# Reading a nanobody interface on a nucleotidyl transferase domain

The surface this nanobody covers spans a helix bearing hydrophobic and basic side chains, strands mixing hydrophobic and acidic ones, and the neighbouring loops. It belongs to the target, a bacterial polymerase nucleotidyl transferase domain-containing protein.

Target sequence: MISEQTIQQAAHLLGEAAKPAKVILFGSYARGDARESSDLDFLVIEPELRDKFNEMVRLRQVLRPLRVPVDILVYSQEEINQQQGACSTAVYWALREGRVLYDTAH

Starting nanobody: QVQLVESGGGLVQPGGSLRLSCVASGFTLPGDSIVFMGWFRQAPGKEREGLSLIYWRLNGLTSYSDSVKGRFTISRDNAKNTVYLQMNSLKPEDTAVYYCVAGVFVGGGFDFYWGQGTQVTVSS

The predicted pose of the binder on its target:
């Protein structure tokens, strides 16, 4: 099981690397039903993004030293607000049930 | 160790279609696993642009850039460790080298692997 200390550390690293940003923990760790095989799931929302996929690649490099299994979704605030057709059920549930662990987005 | 091999590039007329494939291989340990696969492209003189990702977890979540949404479709075959990109309604501005990427959990850590790229040229 990934510890709360590690979860908070990961969220802080993502937030500092992406700021201004909001970092939301979702999935099994946010629901409280995580198992030993569970990944961390983070949604990172940035006010402006030029290329969300290059940003996701960059942010995953930031987390490499923690050596934990993680899924990172990156979206602009505009994409979140518009509920773009590419947004999945995962984004919907992250916004409803997720834990906001870092928030410097305005 | 992990290797990505793309195929399916070529020359096509505007409005045409191509299907790219990328096979991931070289997994050596039972704990090695794909986290996501996807596609980026780079045209001469431009920065590399992300196009689409598909996650092996998150119920197969897909995501697309605005530049290709509605025209390109990403899909996967888990049994073959393969990702596909179906490209429809191709335009001259889609001309680029297309790169496969995989995020892989290997040996207790996460790493990225990139293919060598396949050329797509859209020209009349």
């Amino acid at each position: 099981m990934i510890s709360e200390q590690t979860i908070q550390q990961a969220a802080h690293l993502l937030g500092e690397a992406a700021k201004p940003a909001k970092v939301i923990l979702f999935g099994s760790y946010a629901r409280g039903d995580a198992r030993e095989s569970s990944d961390l799931d983070f949604l990172v929302i940035e006010p402006e993004l030029r290329d969300k996929f290059n940003e996701m690649v960059r942010l995953r490099q930031v987390l490499r030293p923690l050596r934990v299994p993680v899924d990172i979704l990156v979206y602009s605030q505009e994409e979140i607000n518009q509920q773009q057709g590419a947004c999945s059920t995962a984004v919907y549930w992250a916004l409803r049930e997720g834990r906001v662990l870092y928030d410097t987005a305005h | 160790q992990v290797q990505l091999v793309e195929s399916g590039g070529g020359l096509v007329q505007p409005g045409g279609s191509l299907r790219l494939s990328c096979v991931a291989s070289g997994f050596t340990l039972p704990g090695d696993s794909i986290v996501f696969m996807g596609w980026f492209r780079q045209a001469p003189g431009k920065e590399r642009e992300g196009l689409s990702l598909i996650y092996w977890r998150l119920n197969g979540l897909t995501s697309y850039s605005d530049s290709v949404k509605g025209r390109f479709t990403i899909s996967r075959d888990n049994a073959k460790n393969t990702v596909y990109l179906q490209m429809n309604s191709l335009k001259p501005e889609d001309t680029a080298v297309y790169y496969c990427v995989a995020g892989v959990f290997v040996g207790g850590g996460f790493d990225f692997y990139w293919g060598q790229g396949t050329q797509v040229t859209v020209s009349s």

All structures and binding changes here are computed predictions, not experimental observations. Numbering is sequential along each chain and follows no antibody scheme. Each trial is compared with the reference, the best design so far, beginning with the starting nanobody.

## Trial 1

Does F105I, in CDR3, raise, lower or preserve predicted binding?

Result: It preserves it. Binder Phe105 rests against target Val68 and Pro69, while isoleucine reaches only Pro69. The Val68 contact appears dispensable, but with no gain the reference stays.

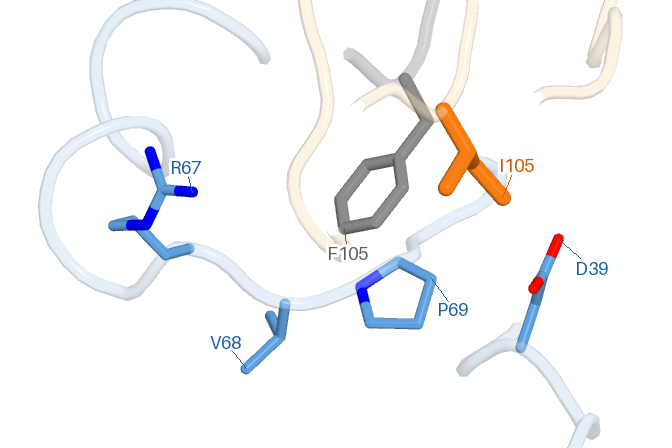
F105I beside target Val68 and Pro69, with the old side chain gray, the new one orange and target residues blue. In every panel, a dashed line is a polar contact in that particular model; only those that persist from model to model count as bonds in the text.

## Trial 2

True or false: F112Y, in CDR3, boosts predicted affinity.

Result: False; predicted affinity goes down. Tyrosine keeps phenylalanine's contacts with Val57, Arg60 and Gln61 on the target helix and adds hydrogen bonds to the backbone of target Met56 and Val57. Accommodating the hydroxyl may cost more than those bonds repay.

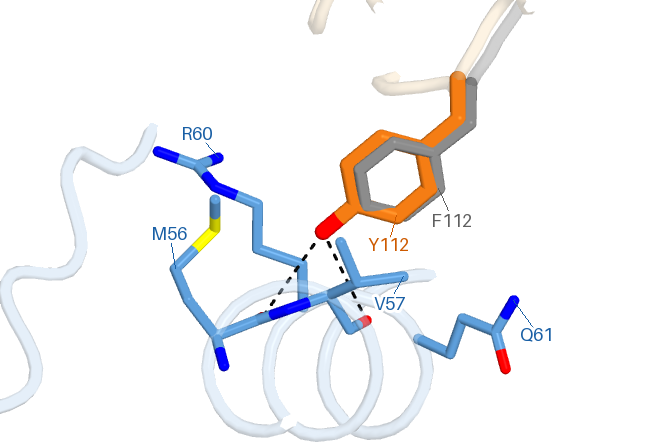
F112Y with target Met56, Val57, Arg60 and Gln61.

## Trial 3

How is modelled binding affected by F112W?

Result: Negatively. Tryptophan trades target Gln61 for Met56, which binder Leu53 now also touches. Both larger aromatics fare worse, suggesting limited room against the helix, and the reference keeps Phe112.

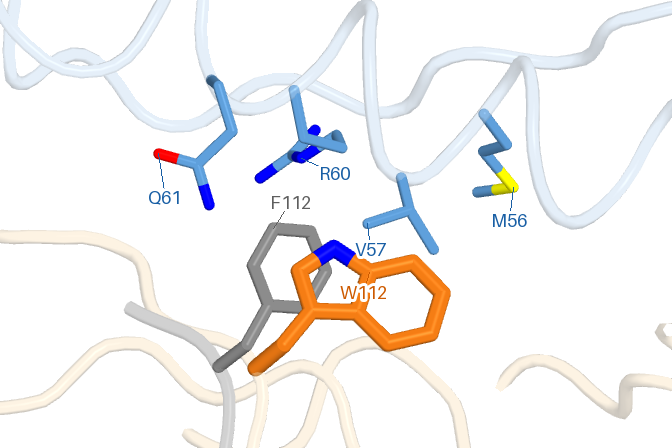
F112W with target Met56, Val57, Arg60 and Gln61.

## Trial 4

Does R57Q+L58I, in CDR2, improve predicted binding?

Result: No, the prediction is far worse. Glutamine loses binder Arg57's salt bridge to target Asp39. Binder Leu58 lies against target Phe26, Asp71 and Leu73, whereas isoleucine, branching nearer the backbone, retains only Asp71. Either loss could be responsible.

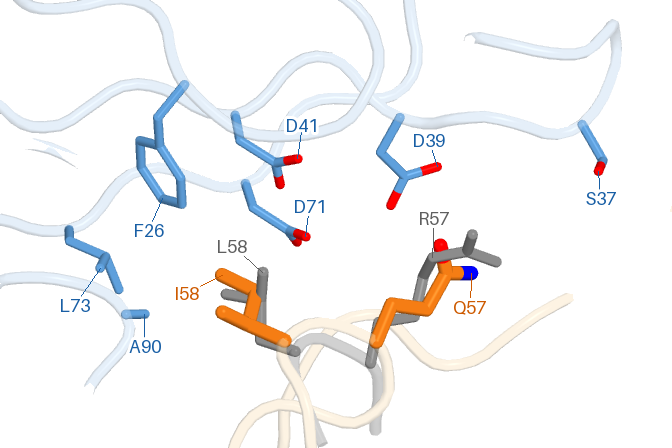
R57Q+L58I among target Phe26, Asp39, Asp71 and Leu73.

## Trial 5

Is L53I, in CDR2, expected to raise, lower or preserve binding?

Result: Preserve it. Isoleucine maintains leucine's contact with target Phe53 and adds target Met56. Either aliphatic shape seems to suit this hydrophobic patch, and the reference keeps leucine.

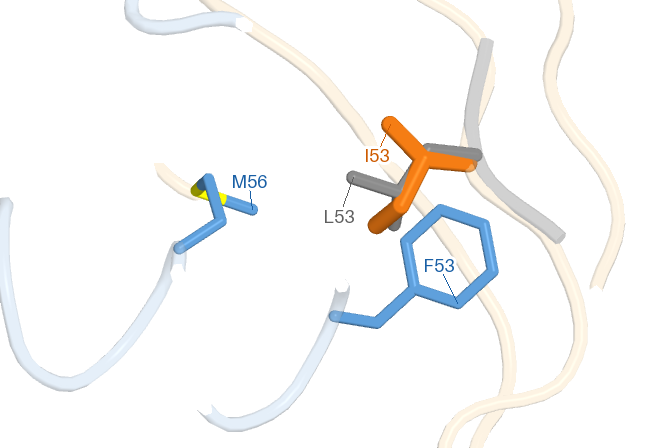
L53I beside target Phe53 and Met56.

## Trial 6

True or false: L58D+L61W, in CDR2, boosts computed affinity.

Result: False; computed affinity falls steeply. Both binder leucines cover target Leu73 in the reference. The variant cannot be placed reliably, so its contacts are unknown. An acid near target Asp71 and a bulky tryptophan are both plausible liabilities.

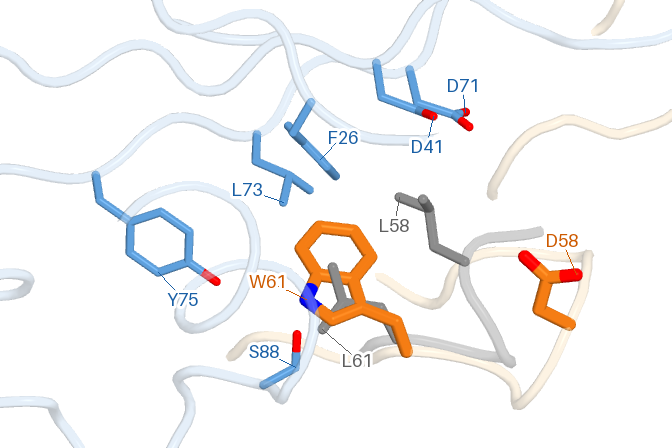
L58D+L61W laid onto the reference pose, near target Phe26, Asp71, Leu73 and Tyr75.

## Trial 7

How is predicted binding affected by F110Y, in CDR3?

Result: It isn't, really. Tyrosine retains the contacts with target Arg60 and Arg64, extends across target Val68, Pro69 and Val70, and hydrogen-bonds to the last one's backbone. More contacts need not mean a better design, and the reference is unchanged.

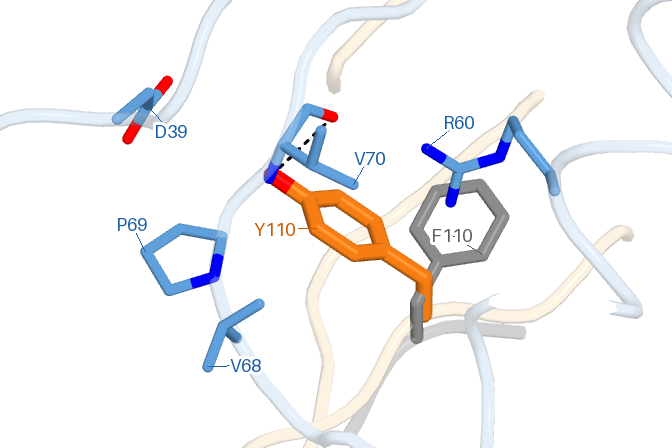
F110Y with target Arg60, Val68, Pro69 and Val70.

## Trial 8

Does L61P improve modelled binding?

Result: No, it makes modelled binding much worse. Binder Leu61 leans on target Leu73, but the proline variant has no dependable placement. Proline restricts the backbone and lacks an amide hydrogen, so it may distort CDR2 besides removing the leucine.

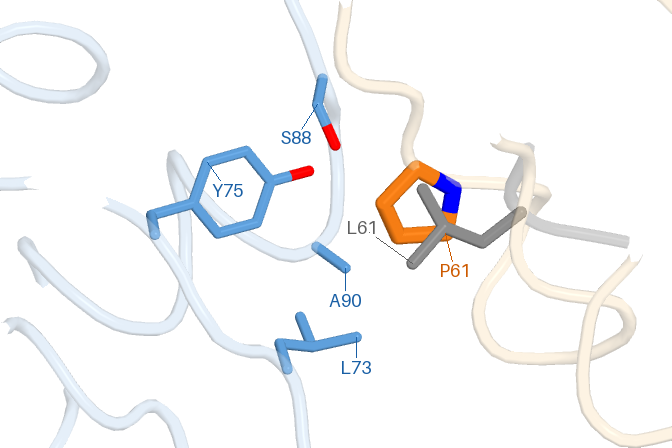
L61P near target Leu73, Tyr75, Ser88 and Ala90.

## Trial 9

Does R57H raise, lower or preserve computed binding?

Result: It preserves it. Histidine replaces the salt bridge to target Asp39 with a hydrogen bond. Arginine is apparently not the only workable partner for this acid, though it remains in the reference.

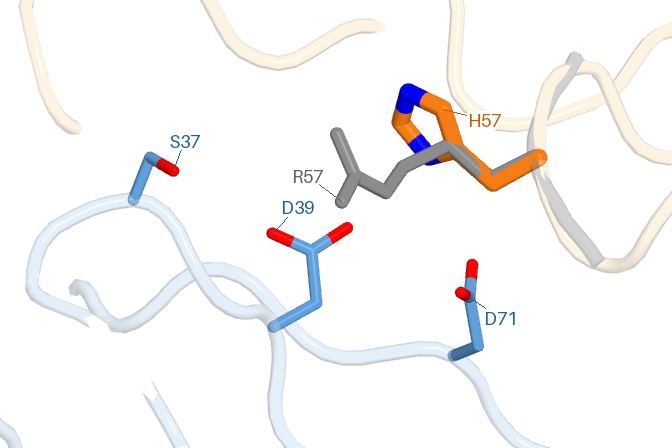
R57H with target Ser37, Asp39 and Asp71.

## Trial 10

True or false: G109E, in CDR3, boosts predicted affinity.

Result: True, predicted affinity goes up. Glycine has no lasting contact with the target, whereas glutamate forms a salt bridge with target Arg67, which binder Phe105 now also meets. Pairing this basic loop residue with an acid probably explains the gain. G109E enters the reference.

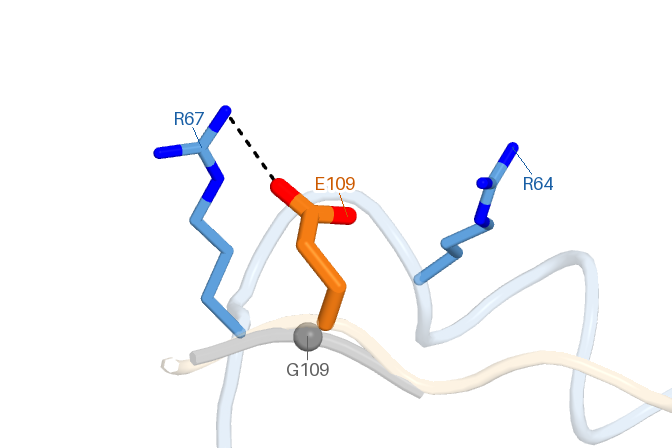
G109E beside target Arg64 and Arg67.

## Trial 11

How is computed binding affected by F36Y, in CDR1?

Result: Negatively, by a large margin. Binder Phe36 sits against target Met56 and Arg60; tyrosine keeps only Met56, and binder Phe105 loses target Arg67. The site may lack room or a partner for the added hydroxyl.

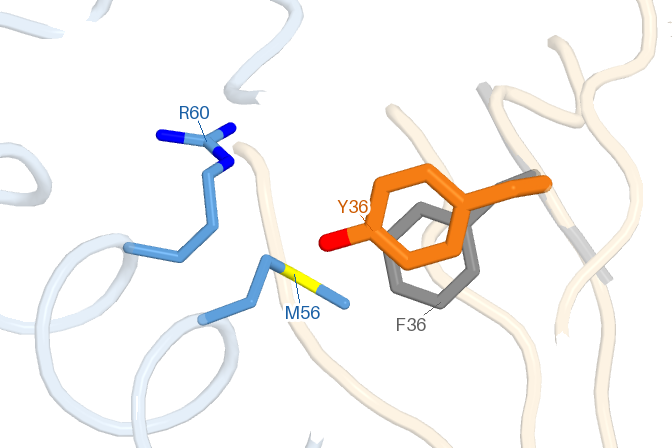
F36Y with target Met56 and Arg60.

## Trial 12

Does R57N improve predicted binding?

Result: No, it makes the prediction worse. Asparagine exchanges the salt bridge to target Asp39 for a hydrogen bond. Elsewhere, binder Phe105 loses target Arg67 and binder Phe112 gains target Gln61. Histidine makes the same exchange without penalty in the earlier reference, so the lost bridge is an incomplete explanation.

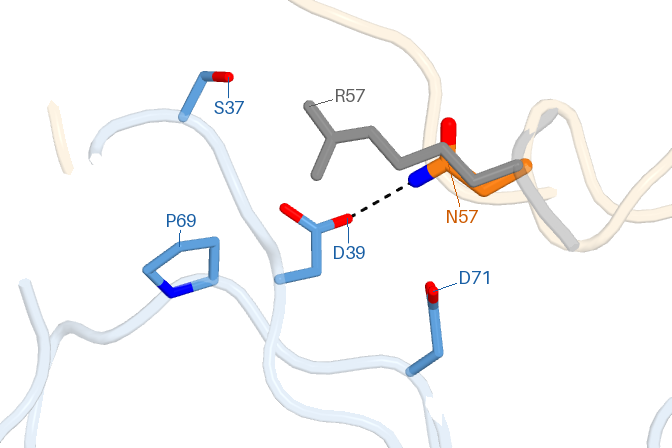
R57N near target Ser37, Asp39, Pro69 and Asp71.

## Trial 13

Does F36Y+G108L raise, lower or preserve modelled binding?

Result: It lowers it sharply. Binder Tyr36 again misses target Arg60. In CDR3, Gly108 grazes target Arg67, while leucine finds no steady partner. Binder Arg57, Leu58 and Phe105 also shed packing contacts. F36Y alone produces a large drop, so the effect of G108L remains unclear.

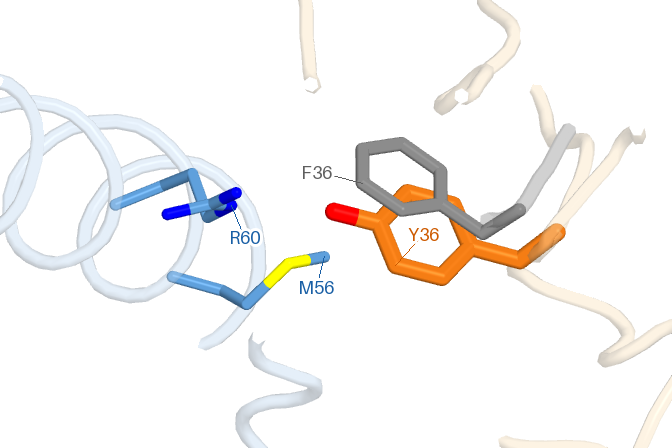
The F36Y replacement of this pair, with target Met56 and Arg60.

## Trial 14

True or false: V35K, in CDR1, boosts expected affinity.

Result: True, expected affinity rises. Valine only brushes the target, but lysine forms a salt bridge with target Asp39. Binder Arg57 adds bridges to target Asp41 and Asp71, and binder Leu58 reaches target Ala90. This acidic cluster seems to welcome a longer, polar partner. V35K joins the reference.

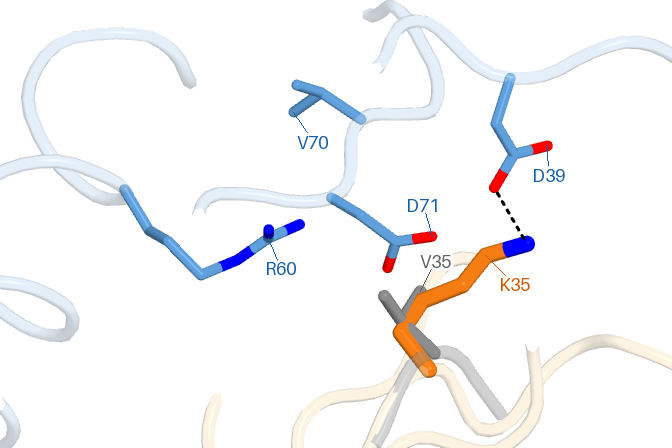
V35K with target Asp39, Arg60, Val70 and Asp71.

## Trial 15

How is predicted binding affected by F110N+F112N?

Result: Positively. Binder Asn110 stays against target Arg60 and swaps a backbone hydrogen bond with target Arg64 for a bond to the backbone of target Val68. Binder Asn112 leaves target Gln61, still touches target Val57, and hydrogen-bonds to that residue's backbone and to Arg60. The backbone of binder Val104 now bonds to Arg60 too, while binder Phe40 and Leu53 gain helix contacts.

Small polar side chains may let CDR3 settle around this arginine, though neither replacement can be credited alone. Both enter the reference.

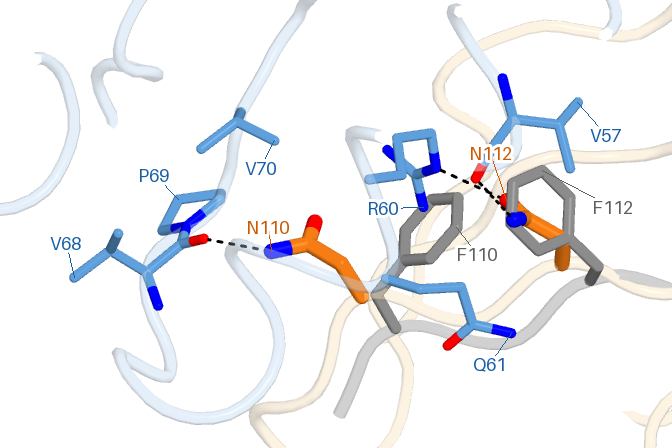
F110N+F112N among target Val57, Arg60, Gln61 and Val68.

## Trial 16

Does N110D+N112Q improve computed binding?

Result: No, it is roughly neutral. Binder Asp110 gives up the bond to target Val68 for a salt bridge with target Arg60 and a backbone bond to target Arg64. Binder Gln112 stays on target Val57 but moves its hydrogen bonding to target Gln61, and binder Phe40 loses Val57. Gains and losses may cancel; the reference keeps both asparagines.

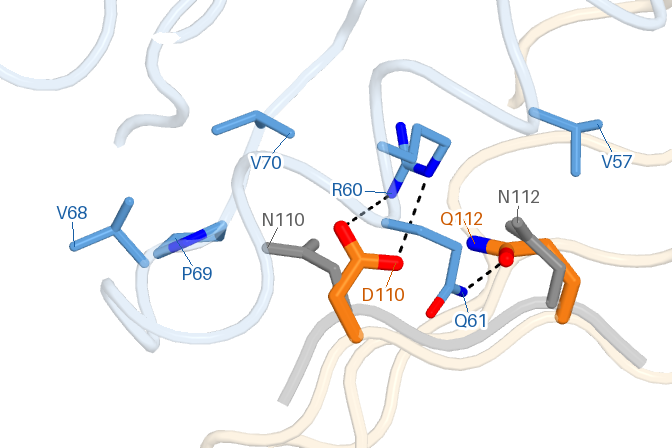
N110D+N112Q among target Val57, Arg60, Gln61 and Val68.

## Trial 17

Does K35H raise, lower or preserve predicted binding?

Result: It preserves it. Histidine lacks lysine's salt bridge but nestles against target Asp39, Pro69 and Val70, hydrogen-bonding to target Asp71 and the Val70 backbone. These contacts plausibly compensate. The reference retains Lys35.

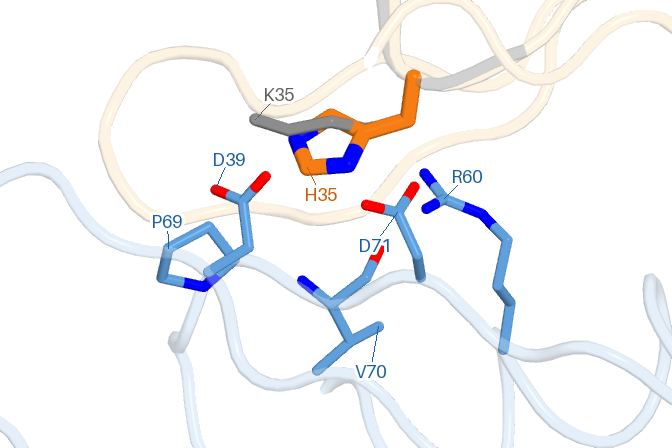
K35H with target Asp39, Pro69, Val70 and Asp71.

## Trial 18

True or false: F105L+N110S boosts modelled affinity.

Result: False; modelled affinity stays level. Binder Leu105 keeps target Pro69 while releasing target Arg67 and Val68. Binder Ser110 loses its packing against target Arg60 but still bonds to the Val68 backbone. The retained contacts may be enough, and neither replacement is carried forward.

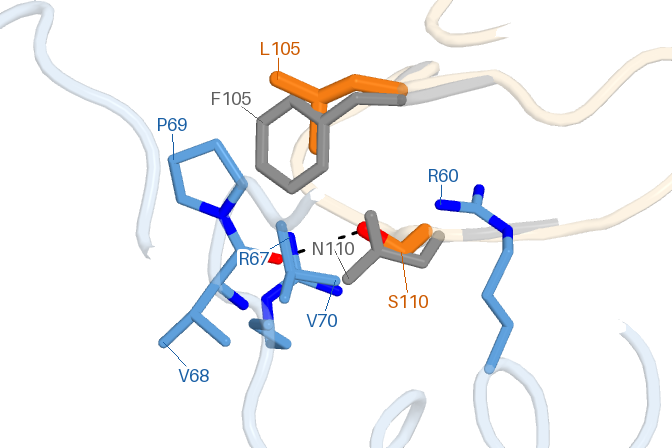
F105L+N110S near target Arg60, Arg67, Val68 and Pro69.

## Trial 19

How is predicted binding affected by V104I, in CDR3?

Result: Hardly at all. Both residues bond to target Arg60 through their backbone, which probably makes the extra carbon unimportant. Binder Lys35 gains packing against target Asp39, while binder Glu109 loses it against target Arg64. The reference stands.

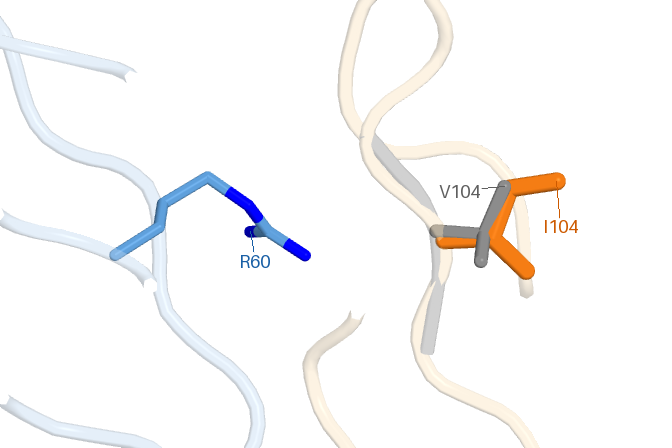
V104I beside target Arg60.

## What this target wants

The best design overall is that of trial 15, carrying V35K+G109E+F110N+F112N. It ranks far above the start, and its interface is predicted with confidence.

Final nanobody: QVQLVESGGGLVQPGGSLRLSCVASGFTLPGDSIKFMGWFRQAPGKEREGLSLIYWRLNGLTSYSDSVKGRFTISRDNAKNTVYLQMNSLKPEDTAVYYCVAGVFVGGENDNYWGQGTQVTVSS

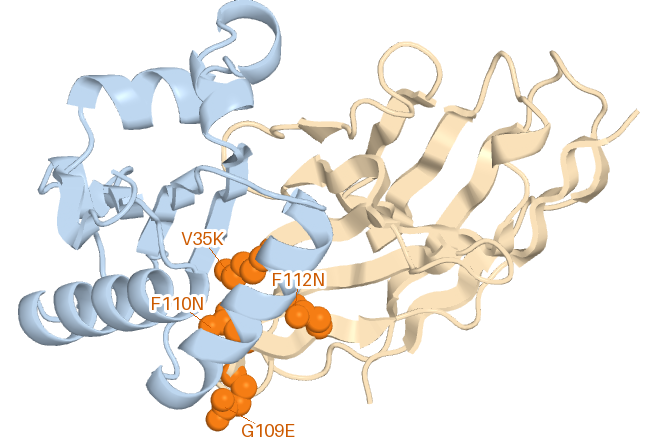
The final complex, with the target pale blue, the binder pale orange and side chains that differ from the start as orange spheres.

The predictions favor a hydrophobic core with polar partners around it. Binder Phe36 covers target Met56 and Arg60, binder Phe40 and an aliphatic residue at 53 meet target Phe53, and binder Tyr55, Leu58 and Leu61 gather on target Leu73.

Facing the target's acidic cluster of Asp39, Asp41 and Asp71, they favor lysine or histidine at binder position 35 and arginine at 57, where histidine is also tolerated in the starting design. The target's basic side suits acids, with binder Glu109 pairing with target Arg67 and binder Asp111 with target Arg64. Near target Arg60, a compact polar pair at binder positions 110 and 112 ranks above two phenylalanines, while binder position 105 accepts several hydrophobic shapes against target Pro69.

The predictions argue against tyrosine at binder position 36, asparagine at 57, proline at 61 and larger aromatics at 112. They also strongly disfavor R57Q+L58I and L58D+L61W, both of which alter the part of CDR2 that covers the target's strands.